A binder for this cupin 2 conserved barrel domain-containing protein from Fodinibius faces a mixed chemical problem. The site combines largely hydrophobic strands with loops rich in charged and polar groups, and covering the first can mean stripping water from the second.

The target sequence: MSYGHVKSGDRINLQTLREELEVDTTYALVKTDKMEVIRMALHKGKVVDRHTVDSEISVLCLDGEILFHIDSTAETLTKDDWLYLKEGQPFSYSVKEDTILLVTIVFGERESN

The starting binder, a nanobody: QVQLVESGGGLVQAGDSLRLSCAASGRISRFLTLGWFRQAPGKERERVASITLKSGTTDYADSVKGRFTISRDNAKRTLYLQMNTLKPEDTAVYYCAAYNFDYIDYWGQGTQVTVSS

Predicted complex (target, then binder):
Amino acid sequence: MSYGHVKSGDRINLQTLREELEVDTTYALVKTDKMEVIRMALHKGKVVDRHTVDSEISVLCLDGEILFHIDSTAETLTKDDWLYLKEGQPFSYSVKEDTILLVTIVFGERESN
Amino acid sequence: QVQLVESGGGLVQAGDSLRLSCAASGRISRFLTLGWFRQAPGKERERVASITLKSGTTDYADSVKGRFTISRDNAKRTLYLQMNTLKPEDTAVYYCAAYNFDYIDYWGQGTQVTVSS
């Protein structure tokens, strides 16, 4: 295990996630059969082409600046901005400044499809 | 734990075709995305193609669109990348991955593809 996941009941302070010495370190805080919670570090200039995922996603910008393209709109996230993406939502993004995100990925129930 | 093992790489001439395979051992969550990434010498690893396991939605990098096709065999737990009209710039180590929102849960060991001019 390259680093430990959070144990049930552990407290995580968001400021600690912002202030970690290795800004470019991406790792999972929680990884279960139903969800993942990821501290995601993104370098300025990264561009991700159109994505579609089979999960509901919440994106909290802890620090930095990132532009999301969703359908015909664009949303810039900076510190404390939060964005929801429904299952199957096409999106892309471009990182404008070194950015730290807290990404929560929720796996849907099978029969709801 | 899940293991991903690539095969099918090799040395080919420009214009040739090549088919990569990725065999998965163990159970992969059906909410993940399977993908092929590549890394050329001195370059960053880039996504080449992906397919979502639940919905079957495919996406391709612009540089390979129309030439590469990603597919999977659900019964065999195998992911494929059909690479047609290969170019020298396709030379790279190709990796199979299972991931969500650009967080890679599992990587394969990689297979070398070399396209000579």
């Amino acid at each position: 295990m390259s680093y430990g996941h959070v144990k049930s009941g552990d407290r995580i302070n968001l400021q600690t996630l912002r202030e970690e010495l290795e800004v470019d370190t991406t790792y999972a805080l929680v990884k279960t059969d139903k969800m993942e919670v990821i501290r995601m570090a993104l370098h300025k200039g990264k561009v991700v082409d159109r994505h579609t995922v089979d999960s509901e996603i919440s994106v909290l910008c802890l620090d930095g600046e990132i532009l999301f393209h969703i359908d015909s709109t664009a949303e810039t996230l900076t510190k404390d901005d939060w964005l929801y993406l429904k299952e199957g939502q096409p999106f892309s993004y471009s990182v404008k400044e070194d950015t730290i995100l807290l990404v929560t990925i929720v796996f849907g129930e099978r029969e709801s499809n | 734990q899940v293991q991903l093992v690539e095969s099918g790489g090799g040395l080919v001439q420009a214009g040739d075709s090549l088919r990569l395979s990725c065999a998965a051992s163990g159970r992969i969550s059906r909410f993940l995305t399977l993908g092929w990434f590549r890394q050329a010498p001195g370059k960053e690893r880039e996504r080449v193609a992906s397919i979502t396991l639940k919905s079957g939605t495919t996406d391709y990098a612009d540089s390979v669109k129309g030439r590469f096709t990603i597919s999977r065999d659900n019964a065999k737990r195998t992911l494929y990348l059909q690479m047609n009209t290969l170019k020298p710039e396709d030379t790279a180590v190709y990796y199979c991955a299972a991931y969500n929102f650009d967080y890679i849960d599992y990587w394969g060991q990689g297979t070398q593809v070399t396209v000579s001019s």

All structures and binding outcomes here are computed, not measured. Numbering runs sequentially along each chain rather than by an antibody scheme. Every swap is made in the binder and judged against the incumbent, the best design so far.

## Step 1: T52V, K54N

In CDR2, T52 and K54 both rest on target D54. K54 also makes a backbone hydrogen bond to it and a salt bridge to target E87. How would you characterise the impact of T52V with K54N on the bound state?

Result: It is predicted to be strongly destabilised. No reliable pose emerges. Losing a positive charge beside acidic residues may matter, but the swaps cannot be separated.

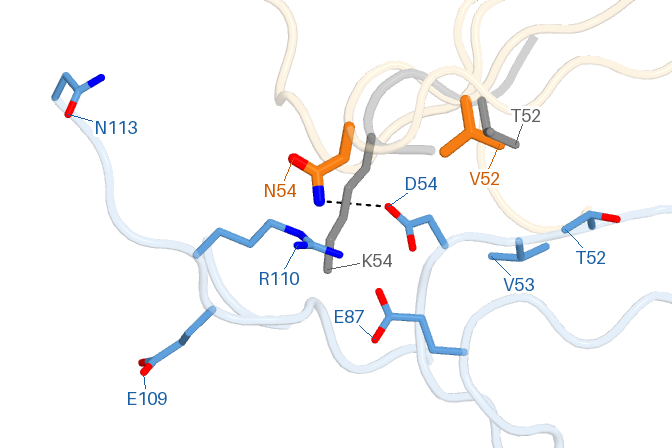
K54N and T52V near target D54 and E87, with old side chains gray, new ones orange and target residues blue. The close-ups each come from a single predicted structure, whose polar contacts are dashed; the discussion ignores those that don't recur across predictions.

## Step 2: F31H, D59Y, Y99F

F31 (CDR1) lies against target F107 and G108, D59 (CDR2) grazes target R50 to T52, and Y99 (CDR3) has no steady partner. Do F31H, D59Y and Y99F improve or worsen binding?

Result: They improve predicted binding, and all are carried forward. H31 keeps target F107, F99 brushes target H51, and Y59 settles against target R50. Binder T57 leaves target T52, but binder R47, T52 and Y60 gain hydrogen bonds to the target's D49–D54 loop. A better-seated loop may explain the shared gain.

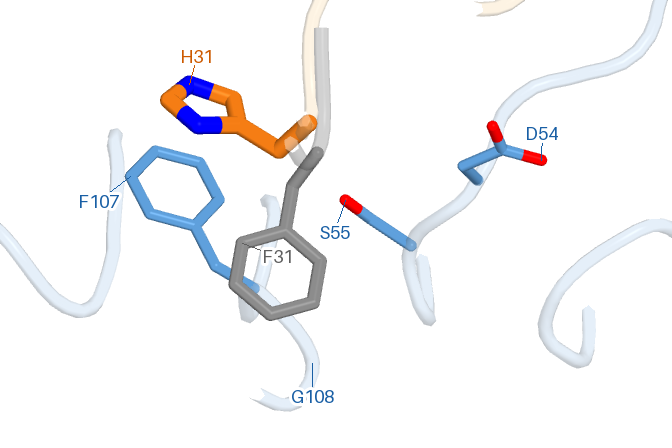
F31H with target D54, S55, F107 and G108.

## Step 3: R27S, L32K

Neither R27 nor L32, both in CDR1, holds a lasting target contact. Is the R27S, L32K variant worth pursuing?

Result: Yes, it is predicted to bind better and becomes the incumbent. S27 stays out of contact, while K32 forms a salt bridge with target E36. That charge pair is the likelier cause, though it is not tested alone.

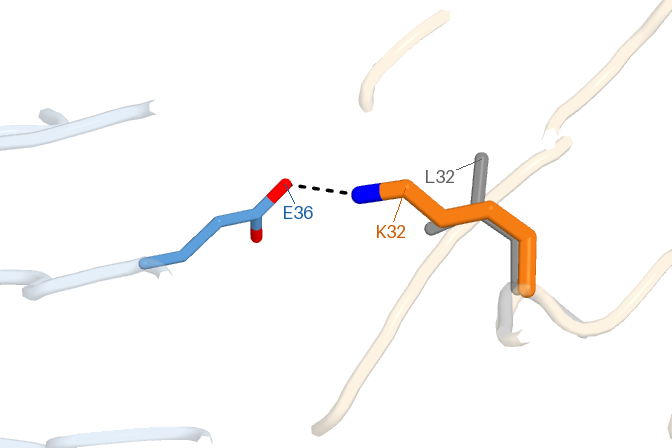
L32K with target E36.

## Step 4: T52V, S55G, D102N

Binder T52 and S55 hydrogen-bond to target D54. In CDR3, D102 touches target V48 and hydrogen-bonds to target H51 and Y93. What do T52V, S55G and D102N do to the bound state?

Result: The prediction is a large destabilisation. N102 holds only a backbone bond to target H51, which binder R47 now also bonds. Binder V52, G55 and K54 make no hydrogen bonds to target D54. Removing hydroxyls around a carboxylate plausibly contributes.

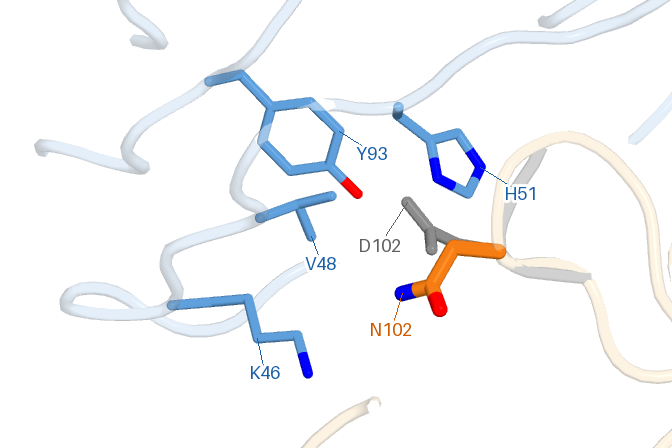
D102N with target V48, H51 and Y93.

## Step 5: H31V, T57S, F99Y

H31 leans on target F107, while T57 and F99 only skim target T52 and H51, respectively. Is binding improved or worsened by H31V, T57S and F99Y?

Result: It is greatly worsened in the prediction. The pose shifts, bringing binder R30 onto target K31 and T32. V31 leaves target F107, Y99 has no partner, and binder K32, Y59 and N100 lose contacts. The ring at position 31 may help set the pose.

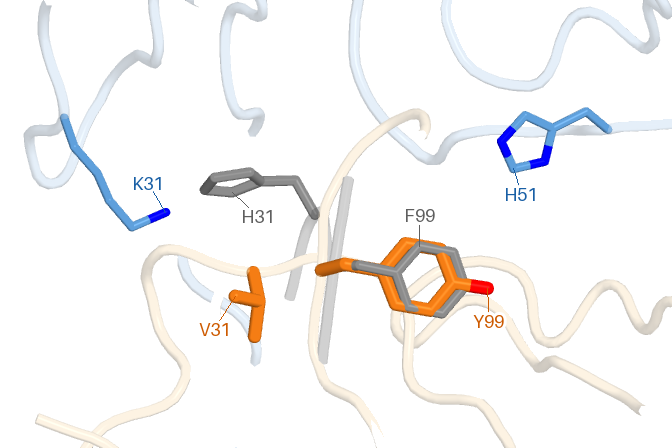
H31V and F99Y with target K31 and H51, the old binder laid onto the new pose.

## Step 6: D102M

D102 sits against target V48, hydrogen-bonding to target H51 and Y93. Does D102M deserve pursuing?

Result: Yes, predicted binding is better, and M102 joins the incumbent. It keeps the V48 contact and bonds to target H51 through its backbone, giving up Y93. Burying a carboxylate here may have cost more than its hydrogen bonds repaid, whereas methionine sheds water easily.

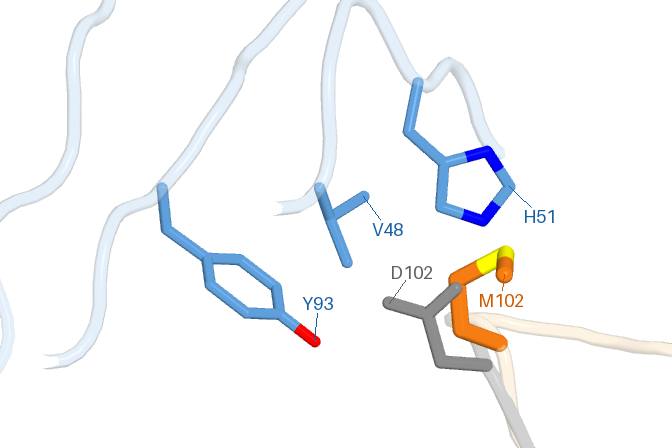
D102M with target V48, H51 and Y93.

## Step 7: T33A, F99Y, M102I

T33 (CDR1) grazes target H51 and T52, F99 now rests on target H51, and M102 contacts target V48 and H51. How does the bound state respond to T33A, F99Y and M102I?

Result: It is computed to be much less stable. A33 loses contact, while Y99 stays on target H51. I102 trades its predecessor's partners for target M40, and binder F101 loses target V59. A branched side chain may fit poorly at 102, though the other swaps could contribute.

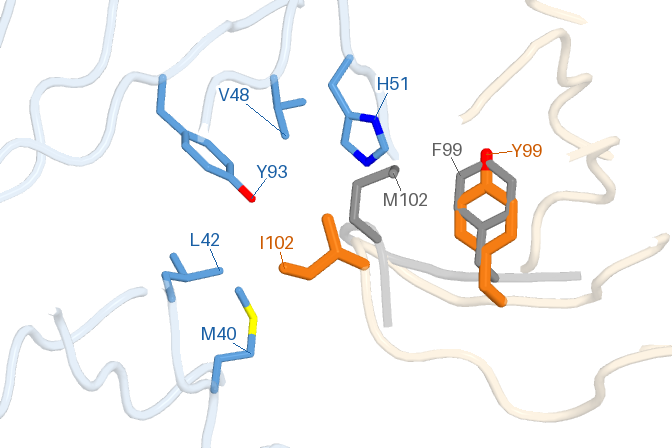
M102I and F99Y with target M40, V48, H51 and Y93.

## Step 8: Y59Q, D105S

Y59 covers target D49 and R50. D105 (CDR3) forms a salt bridge with target K31 but lies near the like-charged target E36. Will Y59Q with D105S help or hurt binding?

Result: It hurts predicted binding badly. Q59 hydrogen-bonds to the backbone of target R50, but binder Y60 and D62 lose their bonds to that arginine, and S105 makes no salt bridge. These losses probably outweigh any relief of repulsion.

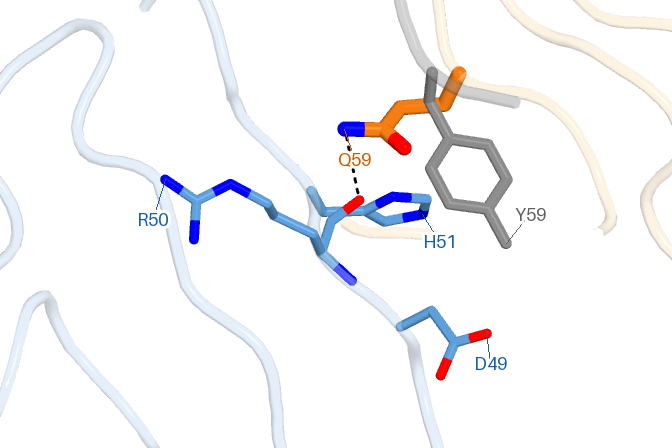
Y59Q with target D49, R50 and H51.

## Step 9: Y59E

The Y59 ring lies across target D49 and R50. Is Y59E a variant to pursue?

Result: No, it is predicted to bind worse. E59 gains a salt bridge with target R50 but leaves D49, and binder R47 and Y60 lose their hydrogen bonds to this loop. The ring's support of neighbouring contacts seems worth more than a charge pair.

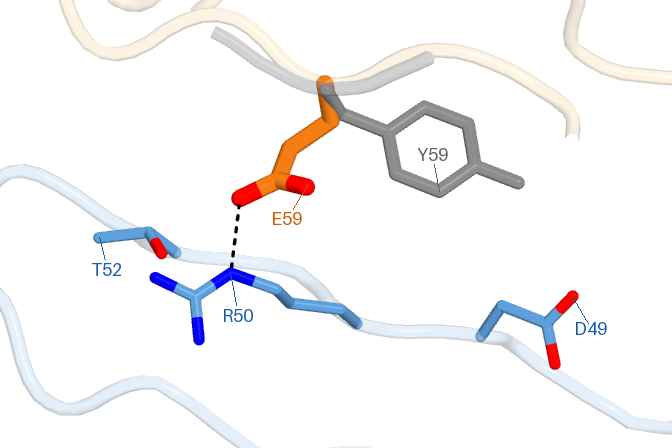
Y59E with target D49, R50 and T52.

## Step 10: N100H

N100 in CDR3 nestles against target I105. How would you describe the effect of N100H on the bound state?

Result: The modelled complex is destabilised. H100 keeps target I105, reaches target F107 and hydrogen-bonds to target S55, yet binder M102 loses its backbone bond to target H51. The larger ring may nudge CDR3 out of place, so added contacts need not mean a better fit.

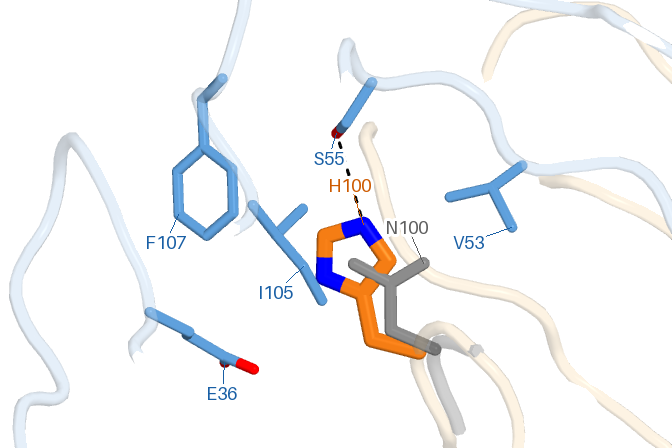
N100H with target S55, I105 and F107.

## Step 11: L53Y, Y59R, F101H

L53 (CDR2) skims target D54, and Y59 covers target D49 and R50. F101 (CDR3) fills a pocket of target M40, V53, I57, V59, F68, F91 and V103. Do L53Y, Y59R and F101H improve or worsen binding?

Result: They sharply worsen predicted binding, leaving no dependable pose. A polar histidine in an oily pocket is one suspect, and an arginine beside target R50 is another.

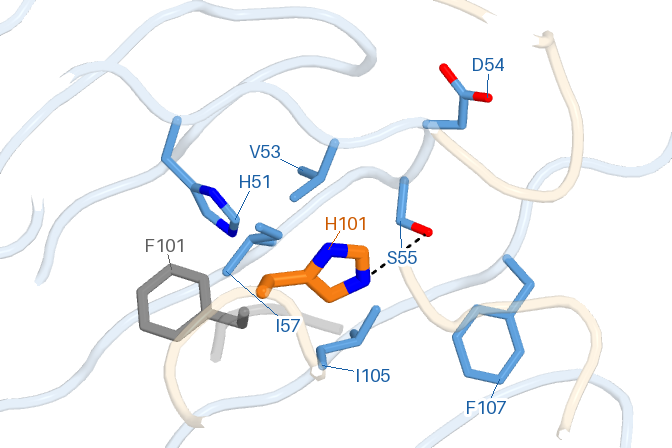
F101H with target H51, V53, I57 and I105.

## Step 12: T52S, F99Y, Y103N

Binder T52 hydrogen-bonds to target D54, and F99 rests on target H51. Y103 (CDR3) spans target T26, Y27, A28 and I38. Are T52S, F99Y and Y103N worth taking further?

Result: No, binding is expected to be far weaker. Y99 keeps its partner, but S52 loses the hydrogen bond and N103 reaches only target I38. Asparagine is probably too small for this patch, and the looser hold on D54 may add to the cost.

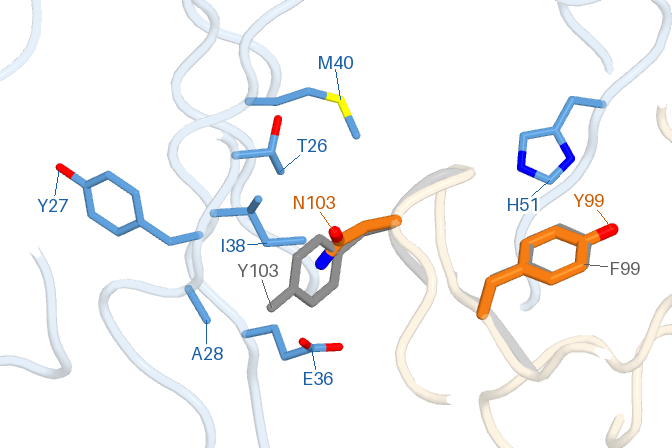
Y103N and F99Y with target T26, Y27, A28, I38 and H51.

## Step 13: N100T, F101I, Y103K

N100 touches target I105, F101 occupies the hydrophobic pocket, and Y103 covers target T26 to A28 and I38. What impact do N100T, F101I and Y103K have on the bound state?

Result: A large loss of stability is predicted. T100 and K103 keep the old partners, and K103 pairs with target E36 while nearing the like-charged target K31. I101 no longer reaches target V53, V59 or F68, and binder M102 loses its backbone bond. An underfilled pocket is a plausible contributor.

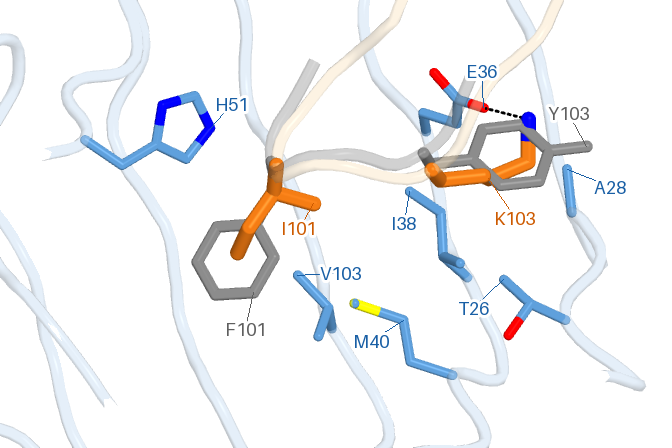
F101I and Y103K with target T26, A28, E36, I38, M40 and V103.

## Step 14: H31I

In the incumbent, H31 lies against target F107 and G108 and hydrogen-bonds to the backbone of target D54. Does H31I strengthen or weaken binding?

Result: It greatly weakens predicted binding, and no trustworthy pose remains. Isoleucine offers neither a flat ring nor a side-chain hydrogen bond, and this spot may favor both.

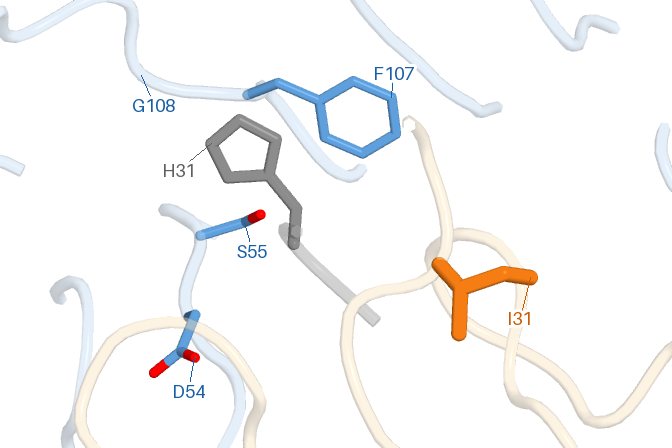
H31I with target D54, F107 and G108, the variant laid onto the earlier design's pose.

## Step 15: H31Y, Y59E, D105S

H31 contacts target D54, F107 and G108, Y59 covers target D49 and R50, and D105 pairs with target K31. Is the H31Y, Y59E, D105S variant promising?

Result: No, predicted binding is far worse and the pose is uncertain. Y59E is already unfavorable alone, so this says little about tyrosine at 31.

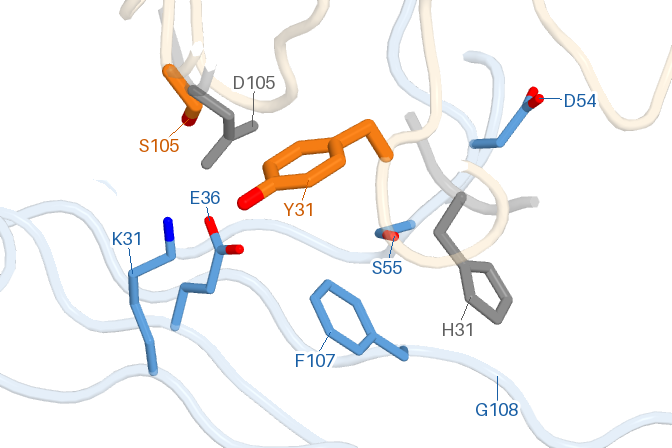
H31Y and D105S with target K31, E36, D54 and F107, the variant laid onto the earlier design's pose.

## Step 16: T57S, Y59Q, M102W

T57 brushes target T52, Y59 covers target D49 and R50, and M102 contacts target V48 and H51. How does the bound state fare with T57S, Y59Q and M102W?

Result: It is heavily destabilised in the model, with no convincing pose. Tryptophan may be too bulky at 102, but the ring at 59 is gone too.

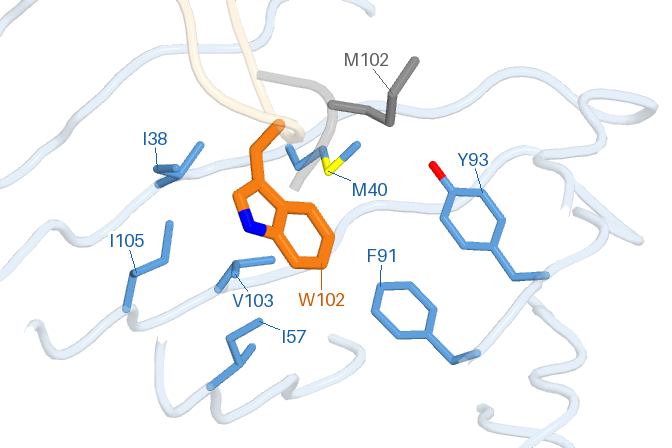
M102W with target I38, M40, F91 and Y93.

## Step 17: Y59R, N100T

Y59 lies on target D49 and R50, and N100 on target I105. Can you tell whether Y59R with N100T improves or worsens binding to the target?

Result: It worsens predicted binding by a wide margin, and no pose can be trusted. R59 may repel target R50, though threonine's share is unknown.

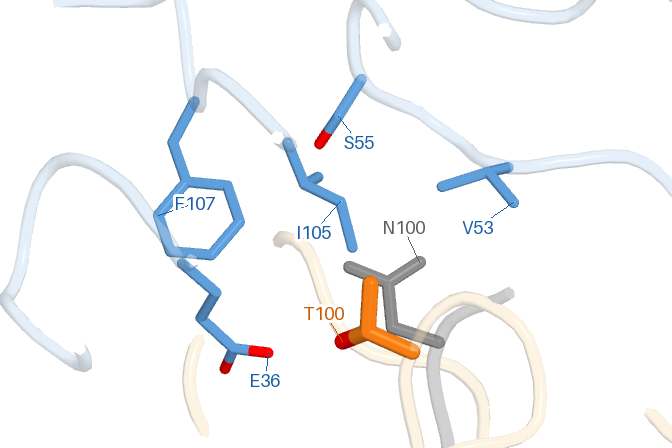
N100T with target S55, I105 and F107.

## Step 18: L53I, K54R, Y59R

L53 grazes target D54, K54 bonds to target D54 and E87, and Y59 covers target D49 and R50. Would you pursue L53I, K54R and Y59R?

Result: No, the variant is predicted to bind far worse, without a reliable pose. L53I and K54R are conservative, so suspicion falls on Y59R, which is never tested alone.

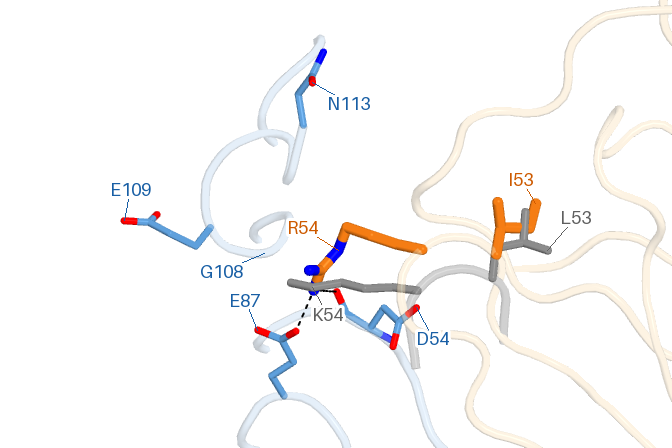
K54R and L53I with target D54, E87 and E109.

## What the predictions favor

The best design is the incumbent from step 6, carrying R27S, F31H, L32K, D59Y, Y99F and D102M. Its predicted binding is far better than the start's, with a confidently modelled interface.

Its sequence: QVQLVESGGGLVQAGDSLRLSCAASGSISRHKTLGWFRQAPGKERERVASITLKSGTTYYADSVKGRFTISRDNAKRTLYLQMNTLKPEDTAVYYCAAFNFMYIDYWGQGTQVTVSS

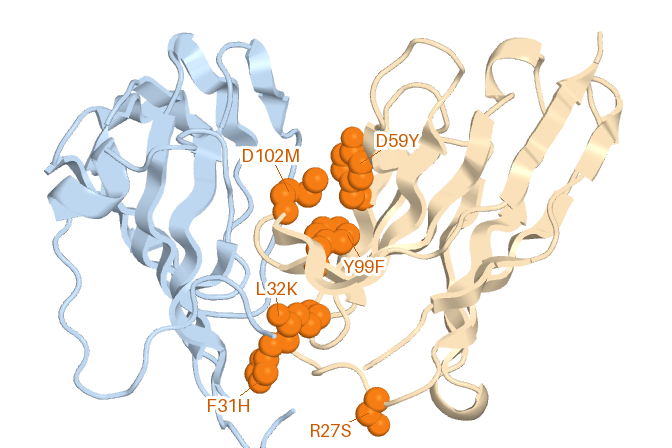
The whole final complex, target pale blue and binder pale orange, with side chains that differ from the start as orange spheres.

Against the target's strands, the predictions favor aromatic binder residues: F101 in the hydrophobic pocket and Y103 across target T26 to A28 and I38, although neither is varied alone. Beside them, single swaps favor flexible, uncharged methionine over aspartate at 102, and asparagine over histidine at 100.

Along the target's loops, they favor binder H31 against target F107, binder Y59 over target D49 and R50, and binder T52, K54 and S55 hydrogen-bonding to target D54. The best design also pairs binder K32, K54 and D105 with target E36, E87 and K31, respectively.

The clearest things to avoid are a branched aliphatic side chain at binder position 31 and trading the ring at 59 for a charge. On weaker evidence from combined swaps, the predictions also discourage shrinking the aromatics at 101 and 103, placing branched or bulky residues at 102, and stripping the hydroxyls that face target D54.